The target is a DUF2203 domain-containing protein from a Chloroflexota bacterium, possibly just one domain of it: MPRRFSREEADALLPEIAPHLTQLRDLKHQNDETRSAVDDLQSTLKGNGHGLDVDMARLSRALQSTGAAINGLIERVTSLGVEVKDLELGLVDFRGERDGREIYLCWKLGEERVAFWHELNAGYASRQPLD

The starting binder is a nanobody: EVQLQASGGGLVQAGGSLRLSCAASGSISSLNIMAWYRQSPGKERELVAKSFRRSTNYADSVKGRFTISNDAAKNTVDLQMNSLKPEDTAVYYCNARDLLVPGTDGGRGNVWGQGTQVTVSS

Predicted complex (target, then binder):
Amino acid sequence: MPRRFSREEADALLPEIAPHLTQLRDLKHQNDETRSAVDDLQSTLKGNGHGLDVDMARLSRALQSTGAAINGLIERVTSLGVEVKDLELGLVDFRGERDGREIYLCWKLGEERVAFWHELNAGYASRQPLD
Amino acid sequence: EVQLQASGGGLVQAGGSLRLSCAASGSISSLNIMAWYRQSPGKERELVAKSFRRSTNYADSVKGRFTISNDAAKNTVDLQMNSLKPEDTAVYYCNARDLLVPGTDGGRGNVWGQGTQVTVSS
Repeated sequence: MPRRFSREEADALLPEIAPHLTQLRDLKHQNDETRSAVDDLQSTLKGNGHGLDVDMARLSRALQSTGAAINGLIERVTSLGVEVKDLELGLVDFRGERDGREIYLCWKLGEERVAFWHELNAGYASRQPLD
Repeated sequence: EVQLQASGGGLVQAGGSLRLSCAASGSISSLNIMAWYRQSPGKERELVAKSFRRSTNYADSVKGRFTISNDAAKNTVDLQMNSLKPEDTAVYYCNARDLLVPGTDGGRGNVWGQGTQVTVSS
């Protein structure tokens, strides 16, 4: 069964997961930049000569390396029972309980504490204050 | 571009079982969250089960009866539904969300399959 968190338990994890989420956001940006470079190279060149092959190989290795780093950090966060929902926002949910039913406690980078919740079938846009 | 195809719906007696399957066309990475939702007429779509890497989550109403399984190599996600009840009657939709594409709800990284009807008779 998935771990259930009180608000206090979720807050206690923030110092550990916030640096990981910051790294994930940065890696996501690197991935986006590298992917854009691949798209540009593919769309603007007919491809001839060894320089183009080396550039594509370098970009491919960069995508692979960045992907591996993202996978590793997501594994570290999710192994704590935390659900990663958006890499750009640094958004996570914690399975909690409210009024006898399961809900998500919701937090993102930049928020001081866990202060919001939403239904399991909803998301960030519909979250409500805990108080 | 990823497209999802759900299958396995049908009519079944209460207490029976069904297995839904969701096949993906196109590449789905290990950064995809795979899920099953369901919707009855006049109601909002609700989460049934989701799977991400080794983590699974279930709605309380289906815990112990439904099992989601994910095969990343085949790009499929299945939902084994046991001990079916009339209240499980709904159109079931599979969903994939790519964490590398911006969006928190219904955004660009969200792909929905066509629904498959599950009808449980009493």

The site combines a helical surface of the target, including Lys28, Asp32, Arg35, Ile70, Asn71, Ile74 and Glu75, with strand residues such as Glu83, Lys85, Asp86, Arg95 and Tyr104 and nearby loops. Numbering runs sequentially along each chain, without an antibody scheme. All structures and binding changes here are computed, and none is measured. Substitutions are always made in the binder, starting from the best design so far, called the parent.

## Design 1: positions 99 and 103

In the binder's CDR3 loop, Leu99 rests against target Lys85 and Leu87, and the Gly103 backbone hydrogen-bonds to target Asp86. What follows from changing leucine 99 to tyrosine and glycine 103 to asparagine?

Prediction: Computed binding goes down sharply, and no reliable complex emerges. Either larger side chain could crowd the interface, but their effects cannot be separated.

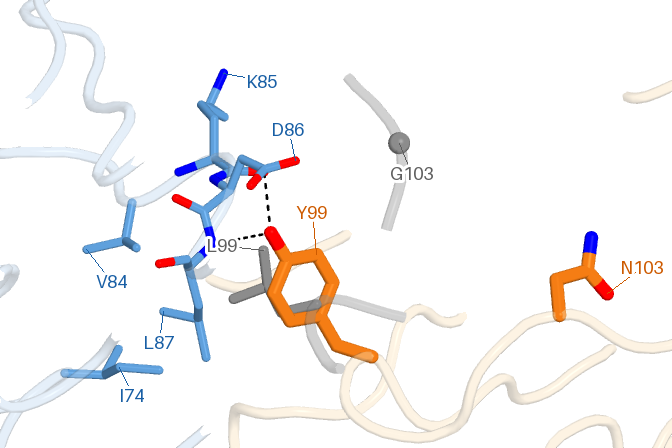
Leucine 99 to tyrosine and glycine 103 to asparagine near target Lys85, Asp86 and Leu87, with old side chains gray, new ones orange and target residues blue. The close-ups each come from a single predicted structure, whose polar contacts are dashed; the discussion ignores those that don't recur across predictions.

## Design 2: position 105

CDR3's Asp105 has no lasting contact with the target. How does aspartate 105 to proline fare?

Prediction: It ranks far worse, with no dependable placement on the target. Contacts do not explain this; proline may restrict this version of the loop unfavorably.

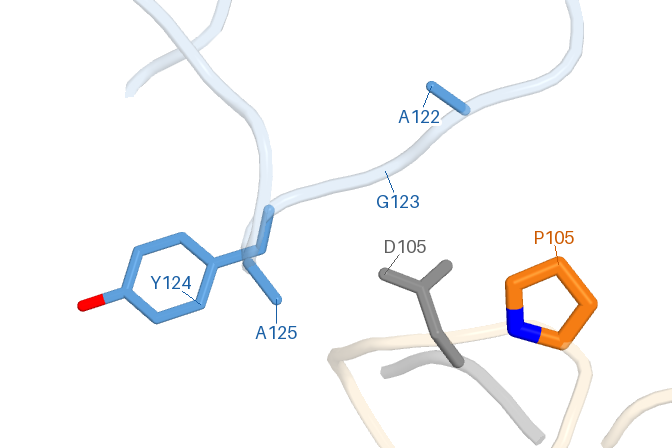
Aspartate 105 to proline, overlaid on the parent's pose, near target Tyr124.

## Design 3: position 57

Asn57 in CDR2 only grazes target Arg95 and Tyr104. What does asparagine 57 to valine do?

Prediction: The design outperforms the parent in silico and replaces it. Valine settles against target Arg95, whose long hydrocarbon stem probably suits a nonpolar neighbor.

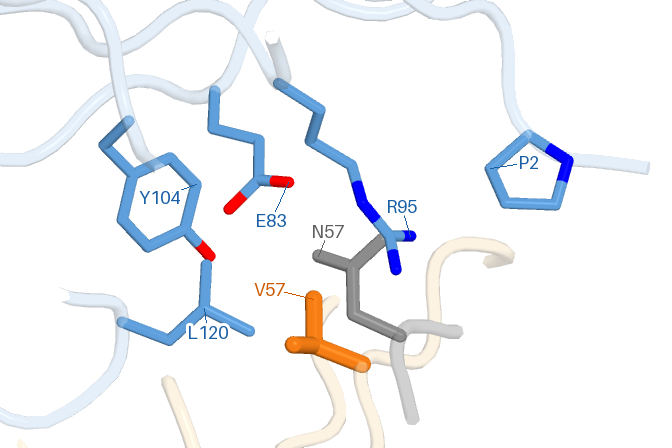
Asparagine 57 to valine near target Arg95, Tyr104 and Leu120.

## Design 4: positions 53 and 100

CDR2's Arg53 hydrogen-bonds to target Asn71, lies against Ile74 and forms a salt bridge with Glu75. CDR3's Leu100 makes a backbone hydrogen bond to target Arg35. What happens with arginine 53 to serine plus leucine 100 to glutamate?

Prediction: The pair is predicted to weaken binding greatly, leaving the binder's position uncertain. Serine lacks arginine's reach and charge, a plausible cause, though glutamate may contribute.

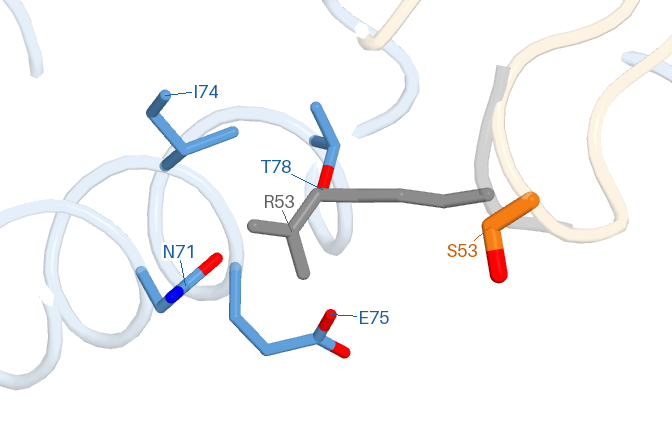
Arginine 53 to serine, overlaid on the parent's pose, near target Asn71, Ile74 and Glu75.

## Design 5: position 31

Leu31 in CDR1 sits against target Ile70. What is the effect of leucine 31 to phenylalanine?

Prediction: The design underperforms badly in silico and yields no trustworthy pose. Although still hydrophobic, the rigid ring may be too bulky against this helix.

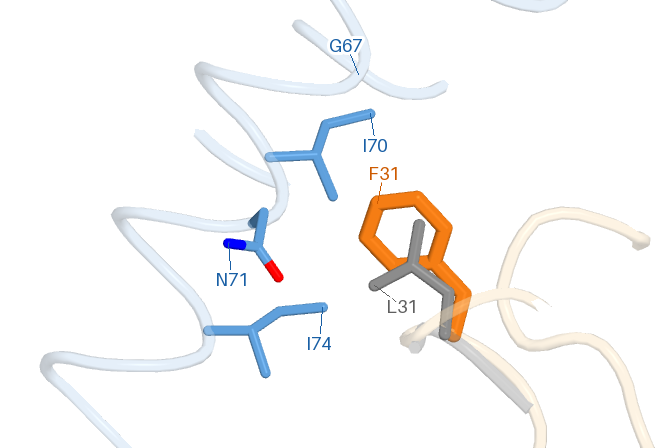
Leucine 31 to phenylalanine near target Ile70, Asn71 and Ile74.

## Design 6: positions 52 and 105

CDR2's Phe52 leans on target Ile74, while Asp105 now brushes target Asp86, Leu89 and Tyr124. How do phenylalanine 52 to leucine and aspartate 105 to isoleucine fare together?

Prediction: They rank far worse. The binder docks differently, with Leu52 against target Ala37 and Ile105 finding no stable partner. The ring may help hold the original pose, but neither substitution is isolated.

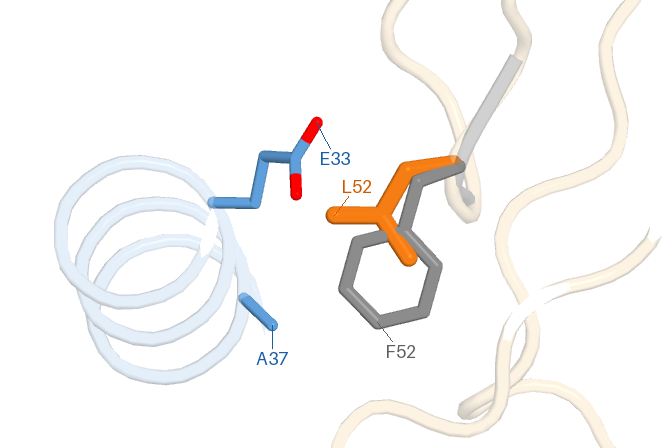
Phenylalanine 52 to leucine near target Glu33 and Ala37, with the parent overlaid on the new pose.

## Design 7: position 30

CDR1's Ser30 hydrogen-bonds to target Asn71. What comes of serine 30 to glutamine?

Prediction: Computed binding is essentially unchanged, and the parent stays. Glutamine only skims target Asn71, and binder Lys50 loses its hydrogen bond to target Tyr104, suggesting that neither bond is essential.

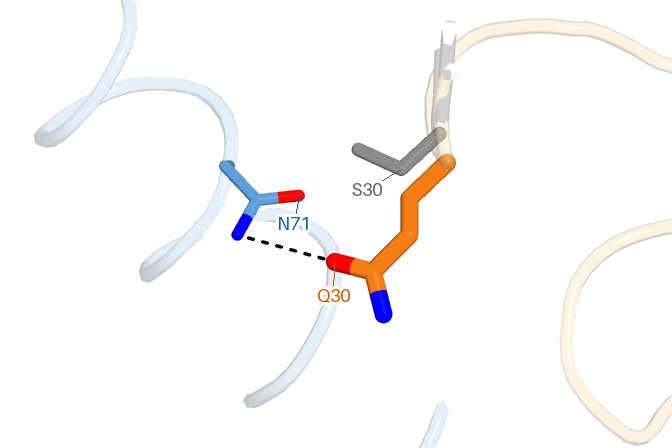
Serine 30 to glutamine beside target Asn71.

## Design 8: position 31

The parent retains Leu31 against target Ile70. What about leucine 31 to glycine?

Prediction: The design is predicted to bind much worse. Glycine keeps no steady contact, though binder Asp105 gains a hydrogen bond to the target's Tyr124 backbone. Alongside the phenylalanine result, this suggests a need for a medium-sized hydrophobic side chain.

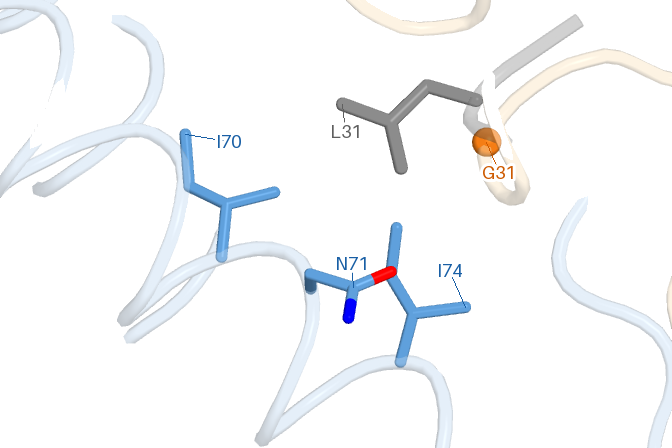
Leucine 31 to glycine near target Ile70, Asn71 and Ile74.

## Design 9: position 102

CDR3's Pro102 lightly touches target Lys28 and Asp32 in this parent. How does proline 102 to isoleucine compare?

Prediction: It ranks about level and is not kept. Isoleucine makes only glancing contact with target Lys28 and Asp86, apparently exchanging one marginal fit for another.

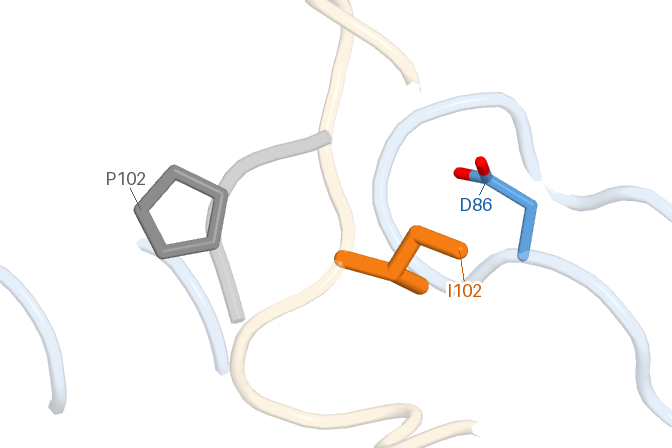
Proline 102 to isoleucine near target Asp86, with the parent overlaid on the new pose.

## Design 10: positions 102 and 105

Pro102 still grazes target Lys28 and Asp32, and Asp105 grazes target Asp86, Leu89 and Tyr124. What results from proline 102 to valine with aspartate 105 to proline?

Prediction: Computed binding goes up, and both substitutions carry forward. The Val102 backbone hydrogen-bonds to target Lys28, while Pro105 has no steady partner. Binder Ser55 gains a hydrogen bond to target Glu83, and binder Val57 trades target Arg95 for Leu120.

Moving the proline may reshape CDR3 favorably. Since Pro105 alone ranked far worse in an earlier parent, its effect seems to depend on context.

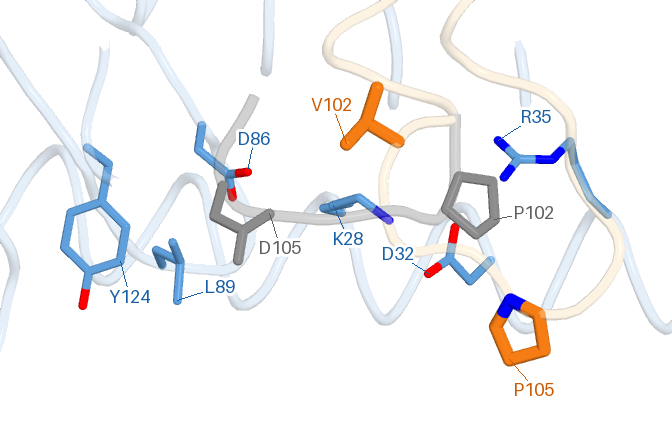
Proline 102 to valine and aspartate 105 to proline near target Lys28, Asp32, Arg35 and Asp86.

## Design 11: position 104

CDR3's Thr104 hydrogen-bonds to target Lys28, Asp32 and Arg35, and also presses against Asp32. What does threonine 104 to glycine bring?

Prediction: It is predicted to strengthen binding, giving a new parent. Glycine only brushes target Lys28 and Asp32, but binder Pro105 now rests on Asp32. A smaller, more flexible residue may let proline reach the helix, outweighing the lost hydrogen bonds.

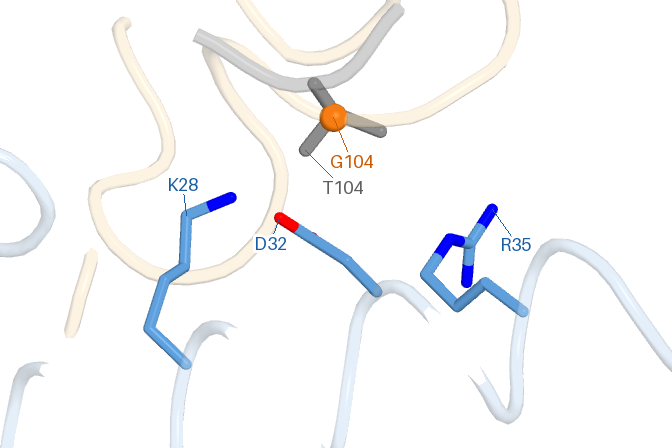
Threonine 104 to glycine near target Lys28, Asp32 and Arg35.

## Design 12: position 105

Pro105 now lies against target Asp32, Arg35 and Ser36. What happens on changing proline 105 to aspartate, the starting residue?

Prediction: Computed binding goes down steeply. Aspartate holds no lasting contact, and binder Leu100 and Val102 lose their backbone hydrogen bonds to target Lys28. In this loop, proline probably supports its neighbors' shape as well as providing contact.

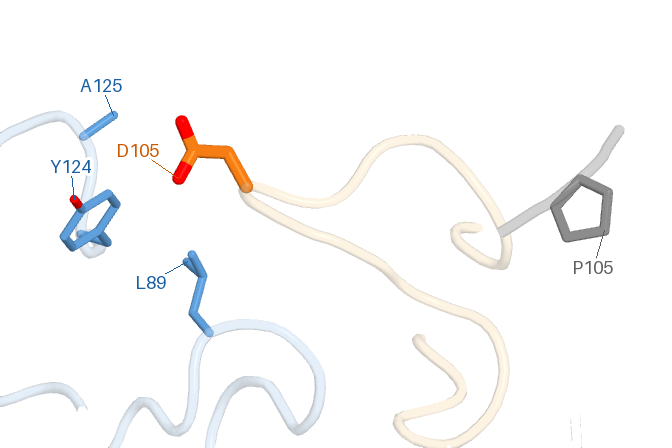
Proline 105 to aspartate near target Leu89, Tyr124 and Ala125, with the parent overlaid on the new pose.

## Design 13: positions 33 and 101

CDR1's Ile33 just reaches target Val84, and CDR3's Val101 skims target Lys28 and Arg35. How do isoleucine 33 to alanine and valine 101 to proline perform?

Prediction: The pair ranks far worse, without a credible docked arrangement. Such light contacts do not account for this; either substitution might disturb the binder's own loops.

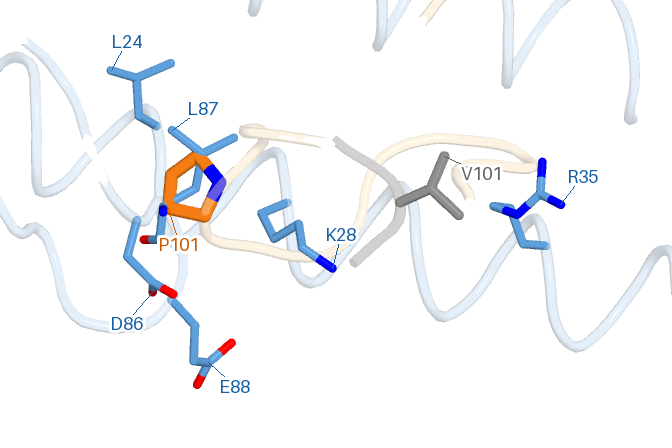
Valine 101 to proline, overlaid on the parent's pose, near target Lys28, Arg35 and Leu87.

## Design 14: position 55

CDR2's Ser55 nestles against target Glu83 and hydrogen-bonds to both Glu83 and Arg95. What follows from serine 55 to alanine?

Prediction: The design is predicted to bind far worse. Alanine still touches target Glu83, but the hydrogen bonds vanish, as does binder Leu100's bond to target Lys28. A well-placed hydroxyl appears important beside these charged residues.

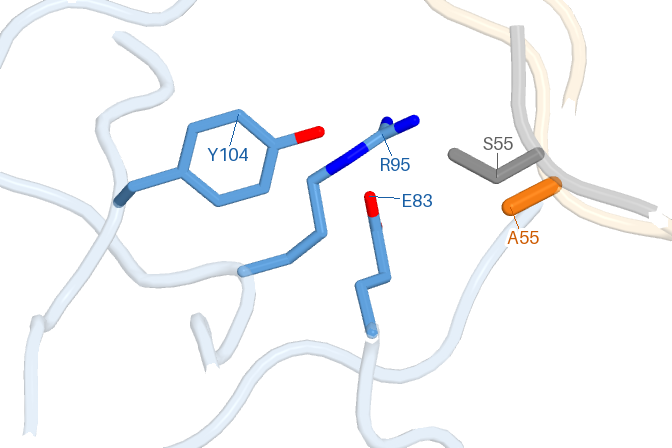
Serine 55 to alanine near target Glu83, Arg95 and Tyr104.

## Design 15: positions 55 and 105

Ser55 bonds to target Glu83 and Arg95, while Pro105 meets target Asp32, Arg35 and Ser36. What about serine 55 to threonine with proline 105 to phenylalanine?

Prediction: The design underperforms heavily in silico. Threonine touches target Glu83 but, despite its hydroxyl, does not reproduce serine's bonds. Phenylalanine finds no stable contact, and binder Val102 loses its bond to target Lys28. Either substitution could be responsible.

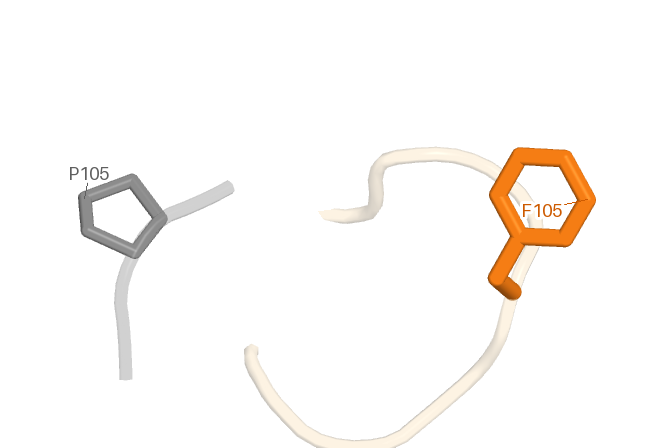
Proline 105 to phenylalanine, with the parent overlaid on the new pose and no target residue close enough to draw.

## Design 16: position 100

Leu100 contacts target Asn31 and hydrogen-bonds through its backbone to target Lys28. How does leucine 100 to threonine rank?

Prediction: It roughly ties with the parent, which is retained. Threonine makes a backbone hydrogen bond to target Asn31 and touches Ile70, while binder Val101 settles against target Arg35. The new contacts seem to offset those lost.

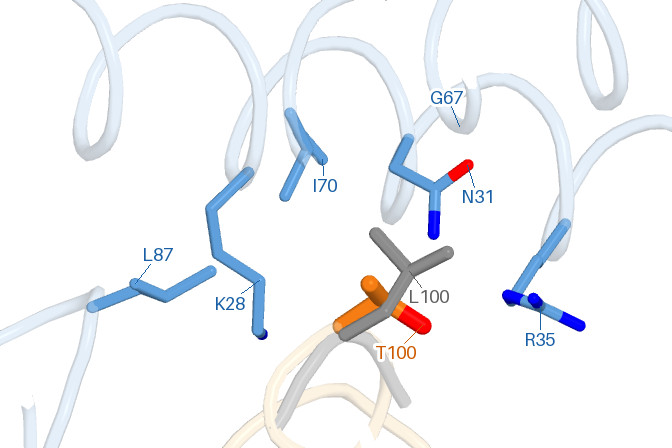
Leucine 100 to threonine near target Lys28, Asn31, Arg35 and Ile70.

## Design 17: position 53

Arg53 still engages target Asn71, Ile74 and Glu75. What is the effect of arginine 53 to glycine?

Prediction: It is predicted to weaken binding severely. Glycine has no steady contact and the pose shifts, separating binder Ser30 from target Asn71, binder Phe52 from target Ile74, and binder Arg97 from the target's Lys85 backbone. Arginine thus appears to anchor the surrounding interface.

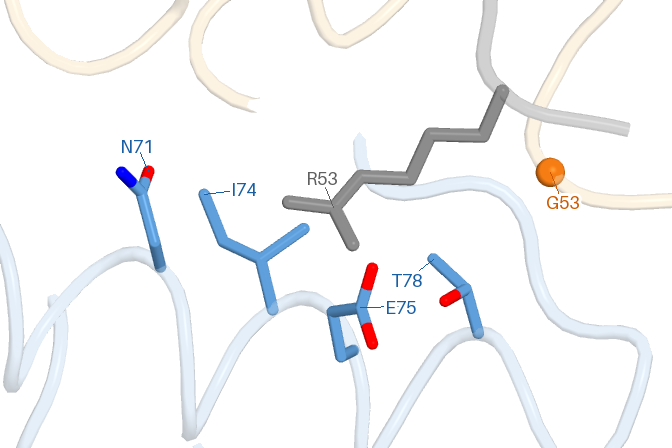
Arginine 53 to glycine near target Asn71, Ile74 and Glu75.

## The resulting binder

The best overall is design 11: EVQLQASGGGLVQAGGSLRLSCAASGSISSLNIMAWYRQSPGKERELVAKSFRRSTVYADSVKGRFTISNDAAKNTVDLQMNSLKPEDTAVYYCNARDLLVVGGPGGRGNVWGQGTQVTVSS

It carries asparagine 57 to valine, proline 102 to valine, threonine 104 to glycine and aspartate 105 to proline. It ranks far better than the start, with a confidently modelled interface.

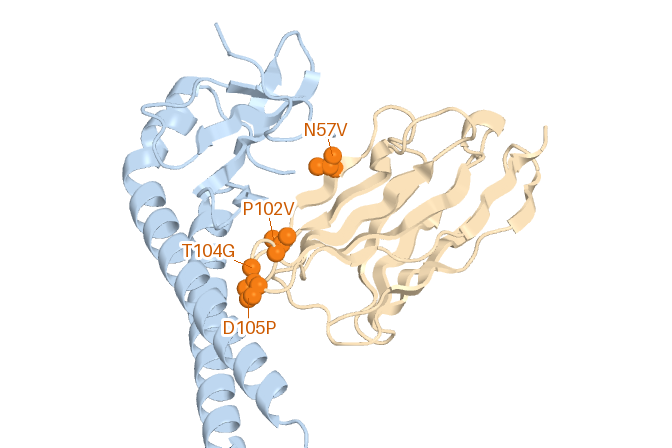
The final complex, with the target pale blue, the binder pale orange and side chains that differ from the start as orange spheres.

## What this target wants

Against target Ile70, Asn71, Ile74 and Glu75, the predictions favor a medium-sized hydrophobic leucine at binder position 31 and a long, positive arginine at 53. Near the target's strands, they favor serine at 55, bonding to Glu83 and Arg95, and nonpolar valine at 57, against Tyr104 and Leu120. Binder Phe52 and Leu99 also supply hydrophobic contact, though neither is tested alone.

In CDR3, the predictions favor Val102, Gly104 and Pro105 together, with backbone bonds to target Lys28 and proline against target Asp32, Arg35 and Ser36. Binder positions 30 and 100 tolerate glutamine and threonine, respectively. The predictions argue against a ring or glycine at 31, shortening Arg53, removing Ser55's hydroxyl, and either introducing Pro105 alone into the starting loop or replacing it once the loop is reshaped.